# Fitting a nanobody to a DUF4160 protein

The target is a bacterial DUF4160 domain-containing protein, and the sequence used here may be just one domain of it.

Target sequence: MLLLPSIKVGAWRLVVIPGDHEPRHVHARYGSAEANEVVAEIAADGTVKIRRANRALSRAQVRRALELVAEYSAGLMQLWETYC

Starting nanobody: QVQLVESGGGSVQAGGSLRLSCVASGDTFKLLNAGWFRQAPGKEREGVAALGRVFGKTYYADSVKGRFTVSLDNAKNTVYLQMNSLKPEDTALYYCAAHMYDRDQHLFEGVTLYWGQGTQVTVSA

In silico complex, binder last:
């Protein structure tokens, strides 16, 4: 059972790792494998940027992760503020 | 060019209501979310309310839950903030903000958060 703070959207989980350091970032994980992830930064000006993406993910999956992190950015920021 | 323009601010007495509007121009962009922030004198800017476009999930600051409602009119590209039961501590400059991008944009350019110029809300005791 995964206990990390997250928002689940279909096959994606948008994960905030407790105690993590700035810059603010979110792990968008696809399916059950933690390695299948995009790490997105939420910059100080609010811009959502890709920091890294697992090569196994398609370009479309990486774009989808970016879009999801942006759509859920308010909720992810609340998780960040709570646990980081 | 993408622009966000707020309106609807003003002065009211405590217990009153106001409705803020924010019109997003630039129909060629994909809107991903929209929301409201506020900044009172001497304080840091804080998130007030936000709404995701596709799934409609809303988020509120604890201080406004039950009093404020965020909504989006997709046909008008307009996000609203209905503010009820206003208190003097709600006095602030209110900013609209939204994540938007063109679908043809390269992945590594990211998704910019756009900001309006702000509209003043003043709540007197």
């Amino acid at each position: 059972m995964l206990l990390l703070p997250s928002i689940k959207v279909g096959a994606w989980r948008l994960v905030v790792i407790p105690g993590d350091h700035e810059p603010r970032h979110v792990h968008a994980r696809y399916g059950s494998a933690e390695a299948n992830e995009v790490v997105a930064e939420i910059a100080a000006d609010g811009t959502v940027k890709i920091r890294r993406a697992n090569r196994a993910l398609s370009r479309a999956q990486v774009r989808r992760a970016l879009e999801l992190v942006a759509e859920y950015s308010a909720g992810l920021m609340q998780l960040w503020e709570t646990y980081c | 060019q993408v622009q966000l323009v707020e309106s609807g601010g003003g002065s009211v007495q405590a217990g009153g209501s106001l409705r803020l509007s924010c019109v997003a121009s630039g129909d060629t962009f994909k809107l991903l979310n929209a929301g409201w922030f506020r900044q009172a004198p001497g304080k840091e800017r804080e998130g007030v309310a936000a709404l995701g476009r596709v799934f409609g999930k809303t988020y509120y600051a604890d201080s406004v839950k039950g009093r404020f409602t965020v909504s989006l009119d997709n046909a008008k590209n307009t996000v609203y903030l209905q503010m009820n039961s206003l208190k003097p501590e709600d006095t602030a400059l209110y900013y609209c903000a939204a994540h938007m991008y063109d679908r043809d944009q390269h992945l590594f350019e990211g998704v910019t958060l756009y900001w309006g110029q702000g509209t003043q809300v003043t709540v007197s005791a």

The site on the target combines a helical surface, from Arg63 to Gln78, with a strand from Gly46 to Ile50 and nearby Ile7, Val9 and Asp45. The binder's loops CDR1 and CDR2 mainly face the helical surface, while CDR3 spans both helix and strand. Residues are numbered sequentially along each chain, without an antibody scheme.

Nothing here is measured: structures and binding effects alike are computational predictions. Each mutant is made from and compared with the working design, the best sequence so far.

## The loops around target Gly46, Arg63 and Glu71

Given F55N + H99R, the mutant is expected to fall far short of the starting design in binding. In the starting binder, Phe55 rests against target Val9 and Tyr72, while His99 hydrogen-bonds to the backbone of target Gly46 and lies against Val48 and Ala70. The mutant cannot be placed reliably on the target, and either substitution could be responsible.

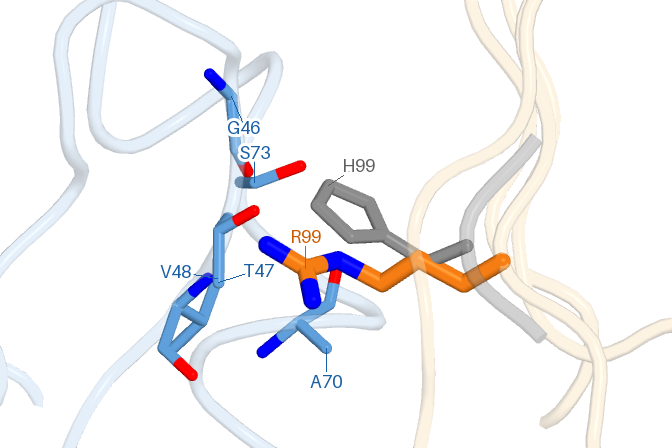
H99R laid onto the earlier pose, with the old side chain gray, the new one orange, and target Gly46, Val48 and Ala70 blue. Throughout, dashed lines are the polar contacts of just the one model drawn; some don't hold up in repeat predictions, and the text doesn't count them.

Carrying K30R + F55L + R103K, the binder is predicted to bind less readily. Its Lys30 salt bridge to target Glu67 disappears, as does the backbone hydrogen bond from its Arg103 to target Arg63. Binder Leu55 still reaches target Tyr72 but misses Val9. Substitutions that preserve charge or hydrophobicity can still cost contacts, presumably through shape.

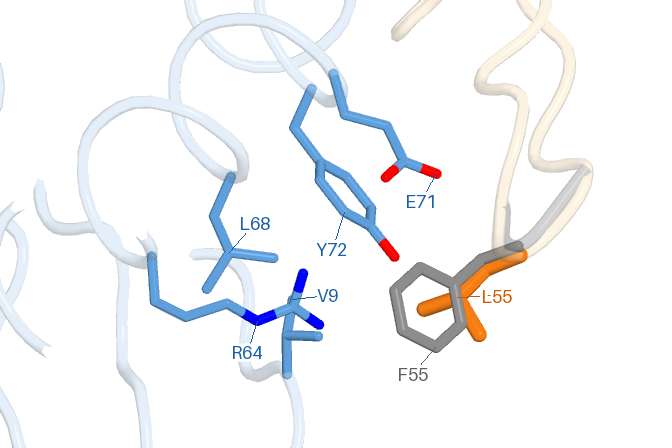
F55L beside target Val9, Glu71 and Tyr72.

The thing to know about L107G is that it greatly weakens the predicted interaction. Binder Leu107 leans on target Arg59, Val62 and Arg63, and with glycine no dependable arrangement emerges. Lost nonpolar contact and a floppier CDR3 are both plausible causes.

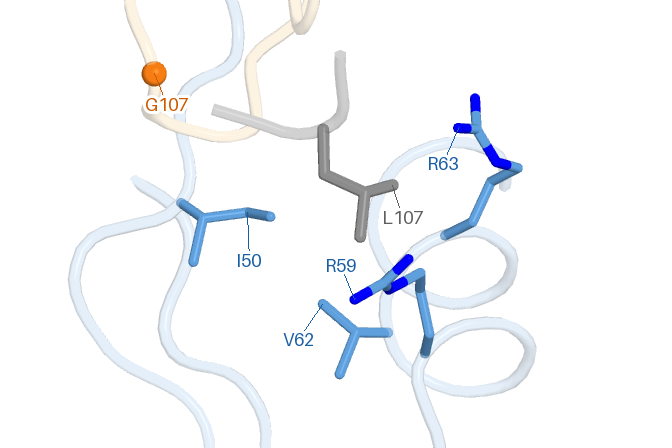
L107G laid onto the earlier pose, near target Arg59, Val62 and Arg63.

Given K30R + L32V + H99R, binding is expected to fall well below that of the working design. The original side chains engage target Glu67, Ala70 and the strand, whereas the mutant's placement is uncertain. H99R again accompanies a large loss, though still in company.

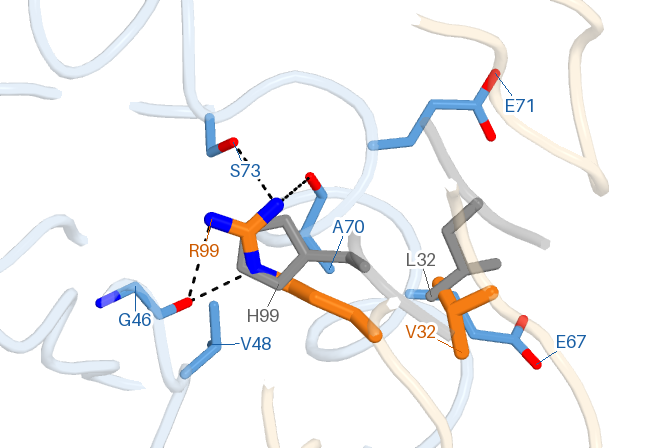
H99R and L32V among target Gly46, Val48, Glu67 and Ala70.

## The helical surface and the strand edge

With N33T, the modelled binder takes to the target less readily. Binder Asn33 hydrogen-bonds to target Ser73 and the Ala70 backbone, whereas threonine only presses against Ala70 and Glu71. Elsewhere in the binder, Phe55 shifts its contacts and Lys30 loses its salt bridge, suggesting that the branched side chain alters the fit.

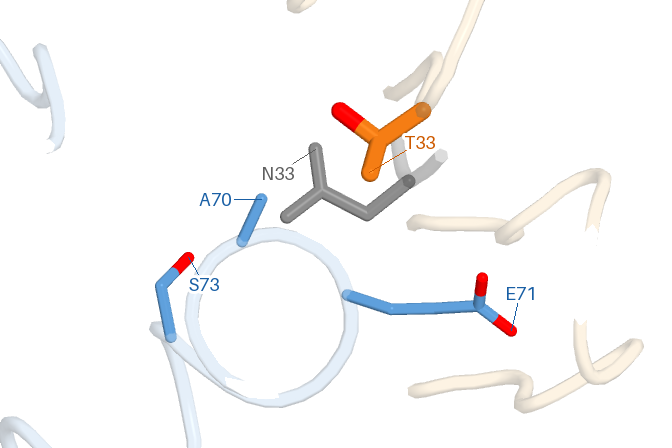
N33T beside target Ala70, Glu71 and Ser73.

The main point about A50Y + T112N is that it sharply weakens the computed interaction. Binder Ala50 only grazes target Ala74, as binder Thr112 does target Thr47. The mutant has no trustworthy pose, so crowding by the much larger tyrosine remains a guess.

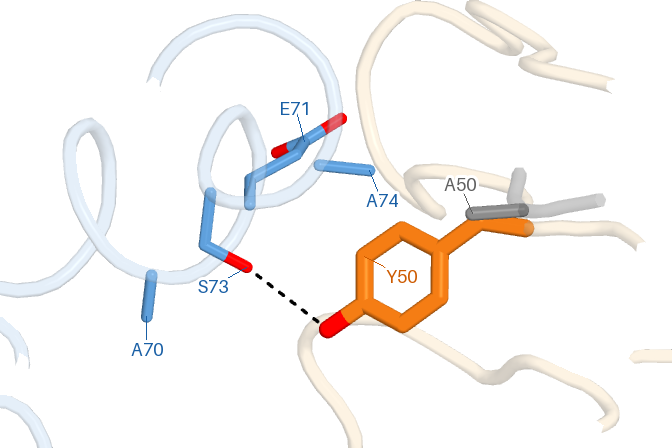
A50Y near target Ala70, Ser73 and Ala74.

Given E109P, the mutant is expected to trail the working design in binding. Binder Glu109 has no lasting contact, whereas proline gains a backbone hydrogen bond with target Ile50, and binder Leu113 gains one to target Thr47. These added contacts do not explain the decline.

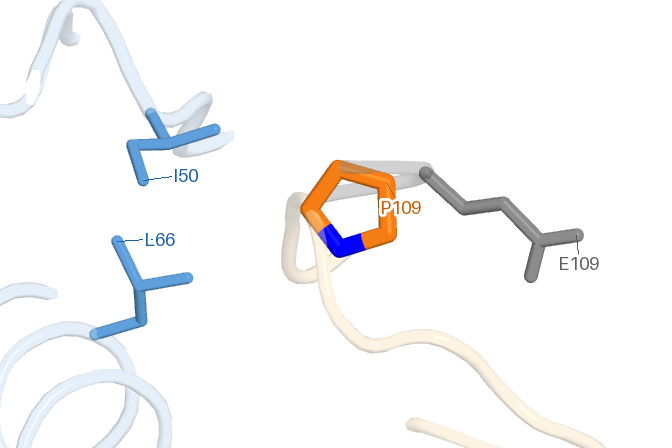
E109P near target Ile50 and Leu66, with the old binder laid onto the new pose.

Carrying Y101H + Q105L + G110I, the binder is predicted to bind far less readily. Beforehand, its Tyr101 hydrogen-bonds to target Glu67, its Gln105 makes a backbone hydrogen bond to target Arg63, and its Gly110 skims the strand. No reliable complex forms in the model, and the blame cannot be divided.

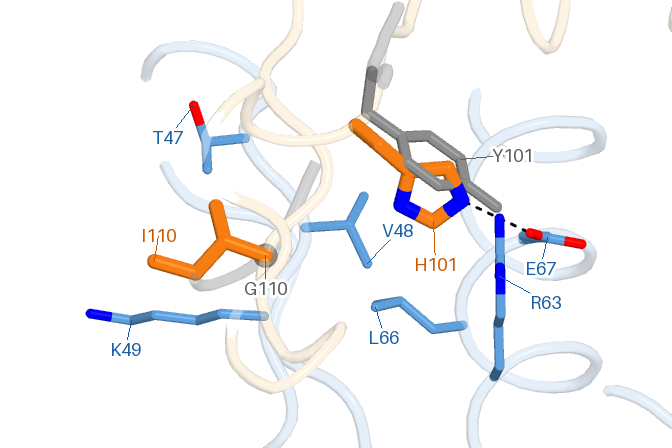
Y101H and G110I with target Val48, Lys49, Leu66 and Glu67.

What matters about N33Y + L113T is that it severely weakens the predicted interaction. Binder Asn33 bonds to target Ala70 and Ser73, and binder Leu113 covers target Gly46, but their replacements cannot be located with confidence. Tyrosine may be too bulky, or threonine may cover the strand poorly.

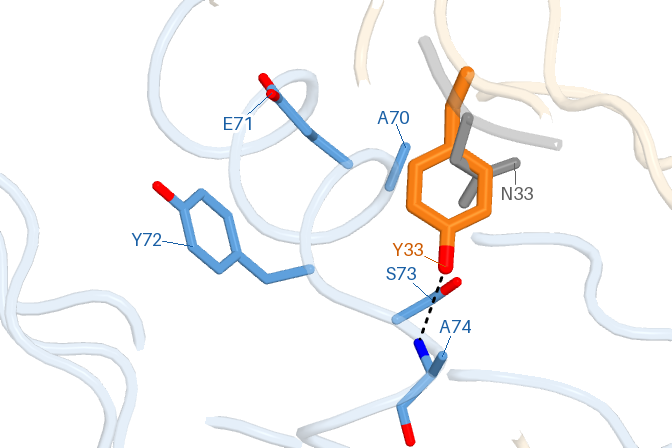
N33Y against target Ala70, Glu71 and Ser73.

## CDR3 between the strand and target Glu67

Given Y101G + F108Y, the mutant is expected to fall short of the working design in binding. Binder Tyr101 engages target Glu67 and binder Phe108 touches target Ile50, but neither replacement holds a steady contact. Binder Leu32 also parts from target Ala70, and binder His99 from target Val48, which suggests a wider loosening.

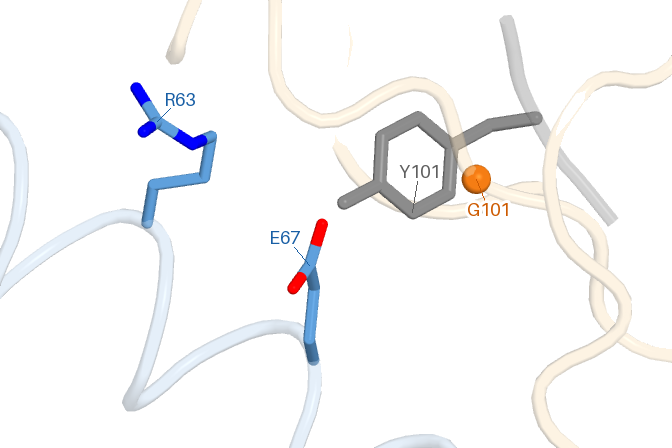
Y101G beside target Arg63 and Glu67.

With H99K alone, the binder is computed to bind much less readily. Histidine's fit against target Gly46, Val48 and Ala70 gives way to an uncertain pose. This isolates binder position 99: a long, charged side chain probably suits this largely nonpolar spot less than a compact ring that can hydrogen-bond.

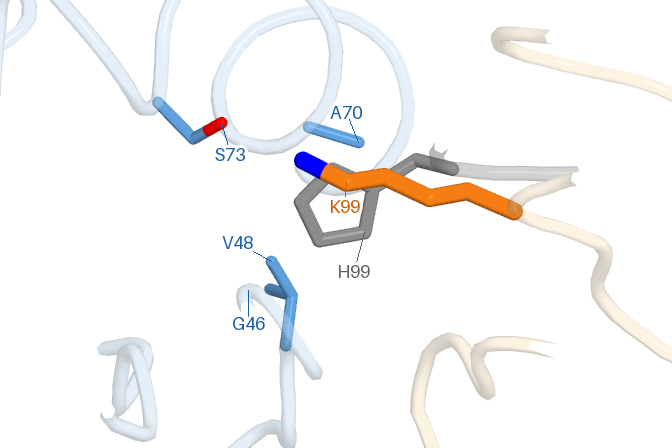
H99K among target Gly46, Val48, Ala70 and Ser73.

The thing to know about H99R + Y101V is that it greatly weakens the modelled interaction. It replaces the side chains bonded to target Gly46 and Glu67, and no convincing pose results. Given the lysine result, arginine is the likelier culprit, although valine is not tested separately.

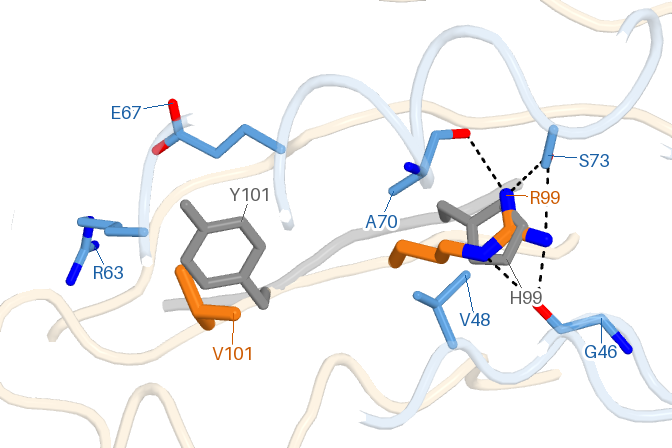
H99R and Y101V with target Gly46, Val48, Glu67 and Ala70.

Given V54I + G110E, the mutant is expected to surpass the working design in binding. Binder Ile54 keeps valine's contacts with target Glu71. Binder Glu110 lies along target Thr47 and Lys49, where glycine hardly reached, and its negative charge may suit the lysine. Binder Glu109 gains a backbone hydrogen bond with target Ile50, and binder Phe108 meets target Arg63 and Leu66, although the binder's Leu32 and Leu107 lose some contact. Neither substitution can take sole credit, and both are carried forward.

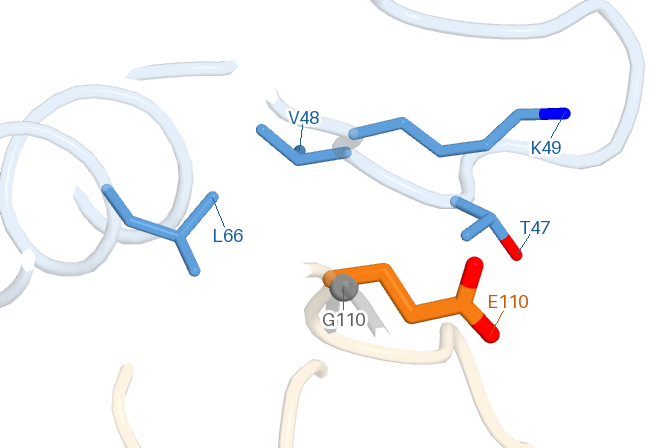
G110E beside target Thr47, Val48 and Lys49.

Carrying Y101V + F108Y + T112R, the binder is now predicted to bind more readily. Its Val101 gives up the hydrogen bond to target Glu67, but its Tyr108 supplies one while staying against Arg63 and Leu66. Binder Arg112, like threonine, merely brushes target Thr47. Tyr108 may be taking over from Tyr101, but it made no such bond alongside Y101G, so its value seems to depend on its neighbours. All three substitutions join the working design.

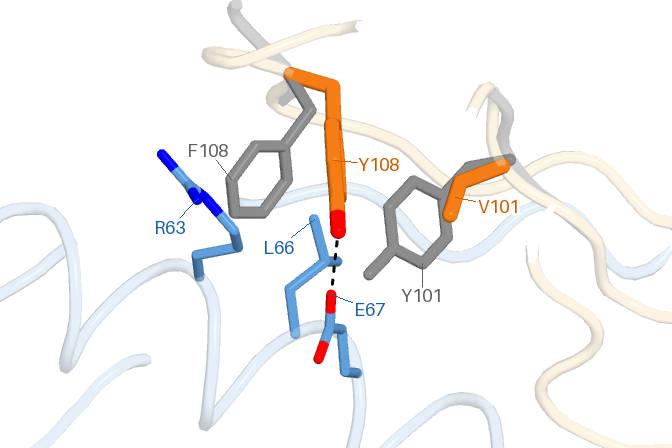
F108Y and Y101V with target Arg63, Leu66 and Glu67.

## Around target Ala70, Ile50 and Ala74

The main point about N33S is that it strengthens the predicted interaction. Binder Ser33 keeps the hydrogen bond to the target's Ala70 backbone, drops the one to Ser73 and nestles against Glu71. Binder Trp115 also gains a hydrogen bond to the backbone of target Asp45. Serine offers a hydroxyl without threonine's extra methyl, which may allow a closer fit. The working design takes up N33S.

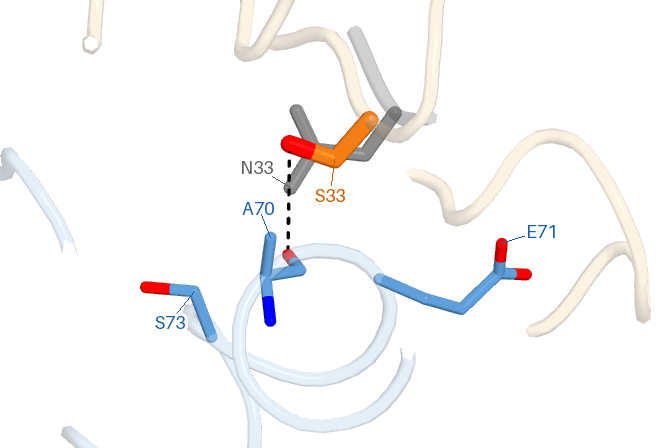
N33S beside target Ala70, Glu71 and Ser73.

Given E109D, the mutant is expected to roughly equal the working design in binding. Aspartate touches target Ile50 and preserves the backbone-to-backbone hydrogen bond with it, a bond probably indifferent to this small shortening. The working design keeps Glu109.

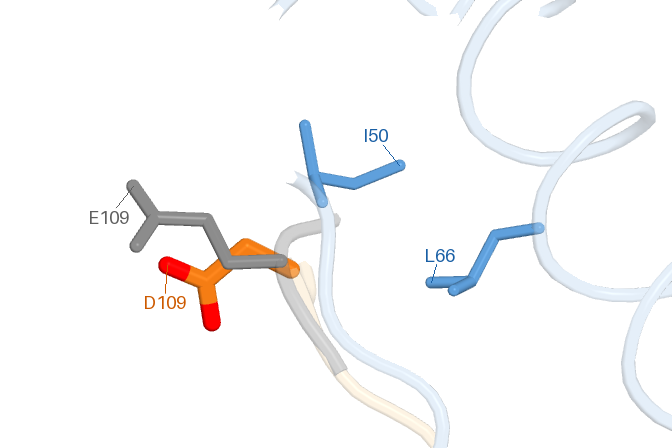
E109D near target Ile50 and Leu66.

With L32Y + A50Y + Y59R, the binder is predicted to bind far less readily. Its Tyr32 hydrogen-bonds to target Glu67 but lacks leucine's contact with Ala70, and its Lys30 loses the salt bridge to Glu67. Binder Tyr50 now presses on target Ala74, while binder Arg59 stays against Ala74 and Gly75 and hydrogen-bonds to Gln78. Competition for Glu67 or crowding near Ala74 may contribute, but the contacts do not clearly explain so large a loss.

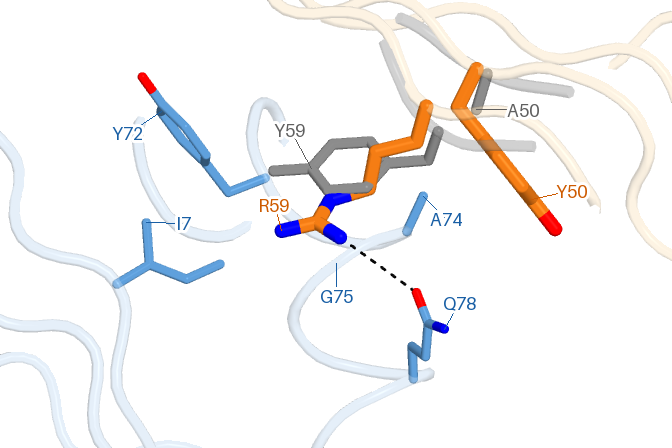
Y59R and A50Y with target Ala74, Gly75 and Gln78.

## The whole interface

The best design carries N33S + V54I + Y101V + F108Y + G110E + T112R. It is predicted to bind far better than the starting nanobody, and its interface is modelled with confidence.

Final sequence: QVQLVESGGGSVQAGGSLRLSCVASGDTFKLLSAGWFRQAPGKEREGVAALGRIFGKTYYADSVKGRFTVSLDNAKNTVYLQMNSLKPEDTALYYCAAHMVDRDQHLYEEVRLYWGQGTQVTVSA

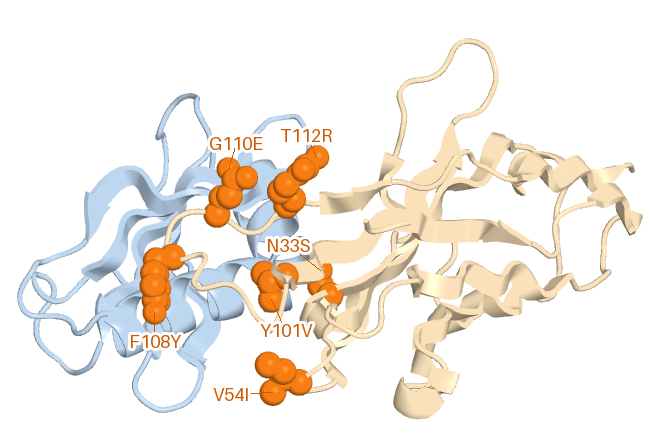
The final complex, with the target pale blue, the binder pale orange and the substituted side chains as orange spheres.

Along the target's strand, the predictions favor backbone pairing, with binder Val111 bonded to target Val48 and binder Glu109 to target Ile50. Glutamate and aspartate serve about equally at 109. Binder His99 and Leu113 meet target Gly46, and binder Glu110, adopted together with Ile54, lies against target Thr47 and Lys49.

On the helical surface, they favor a small hydrogen-bond donor at binder position 33, with serine the best tried. The favored binder also keeps Lys30 for target Glu67, nonpolar Leu32 for Ala70, and the aromatic Phe55 and Tyr59 for the patches around Tyr72 and Ala74. Its Tyr108, adopted with Val101 and Arg112, rests on target Arg63, although the bond to Glu67 is absent from the final model.

The predictions argue against lysine, and probably arginine, at binder position 99, and against threonine at 33, glycine at 107 and proline at 109. Tyrosine at 33 or 50 and replacements for Phe55 also look risky, though they appear only alongside other substitutions.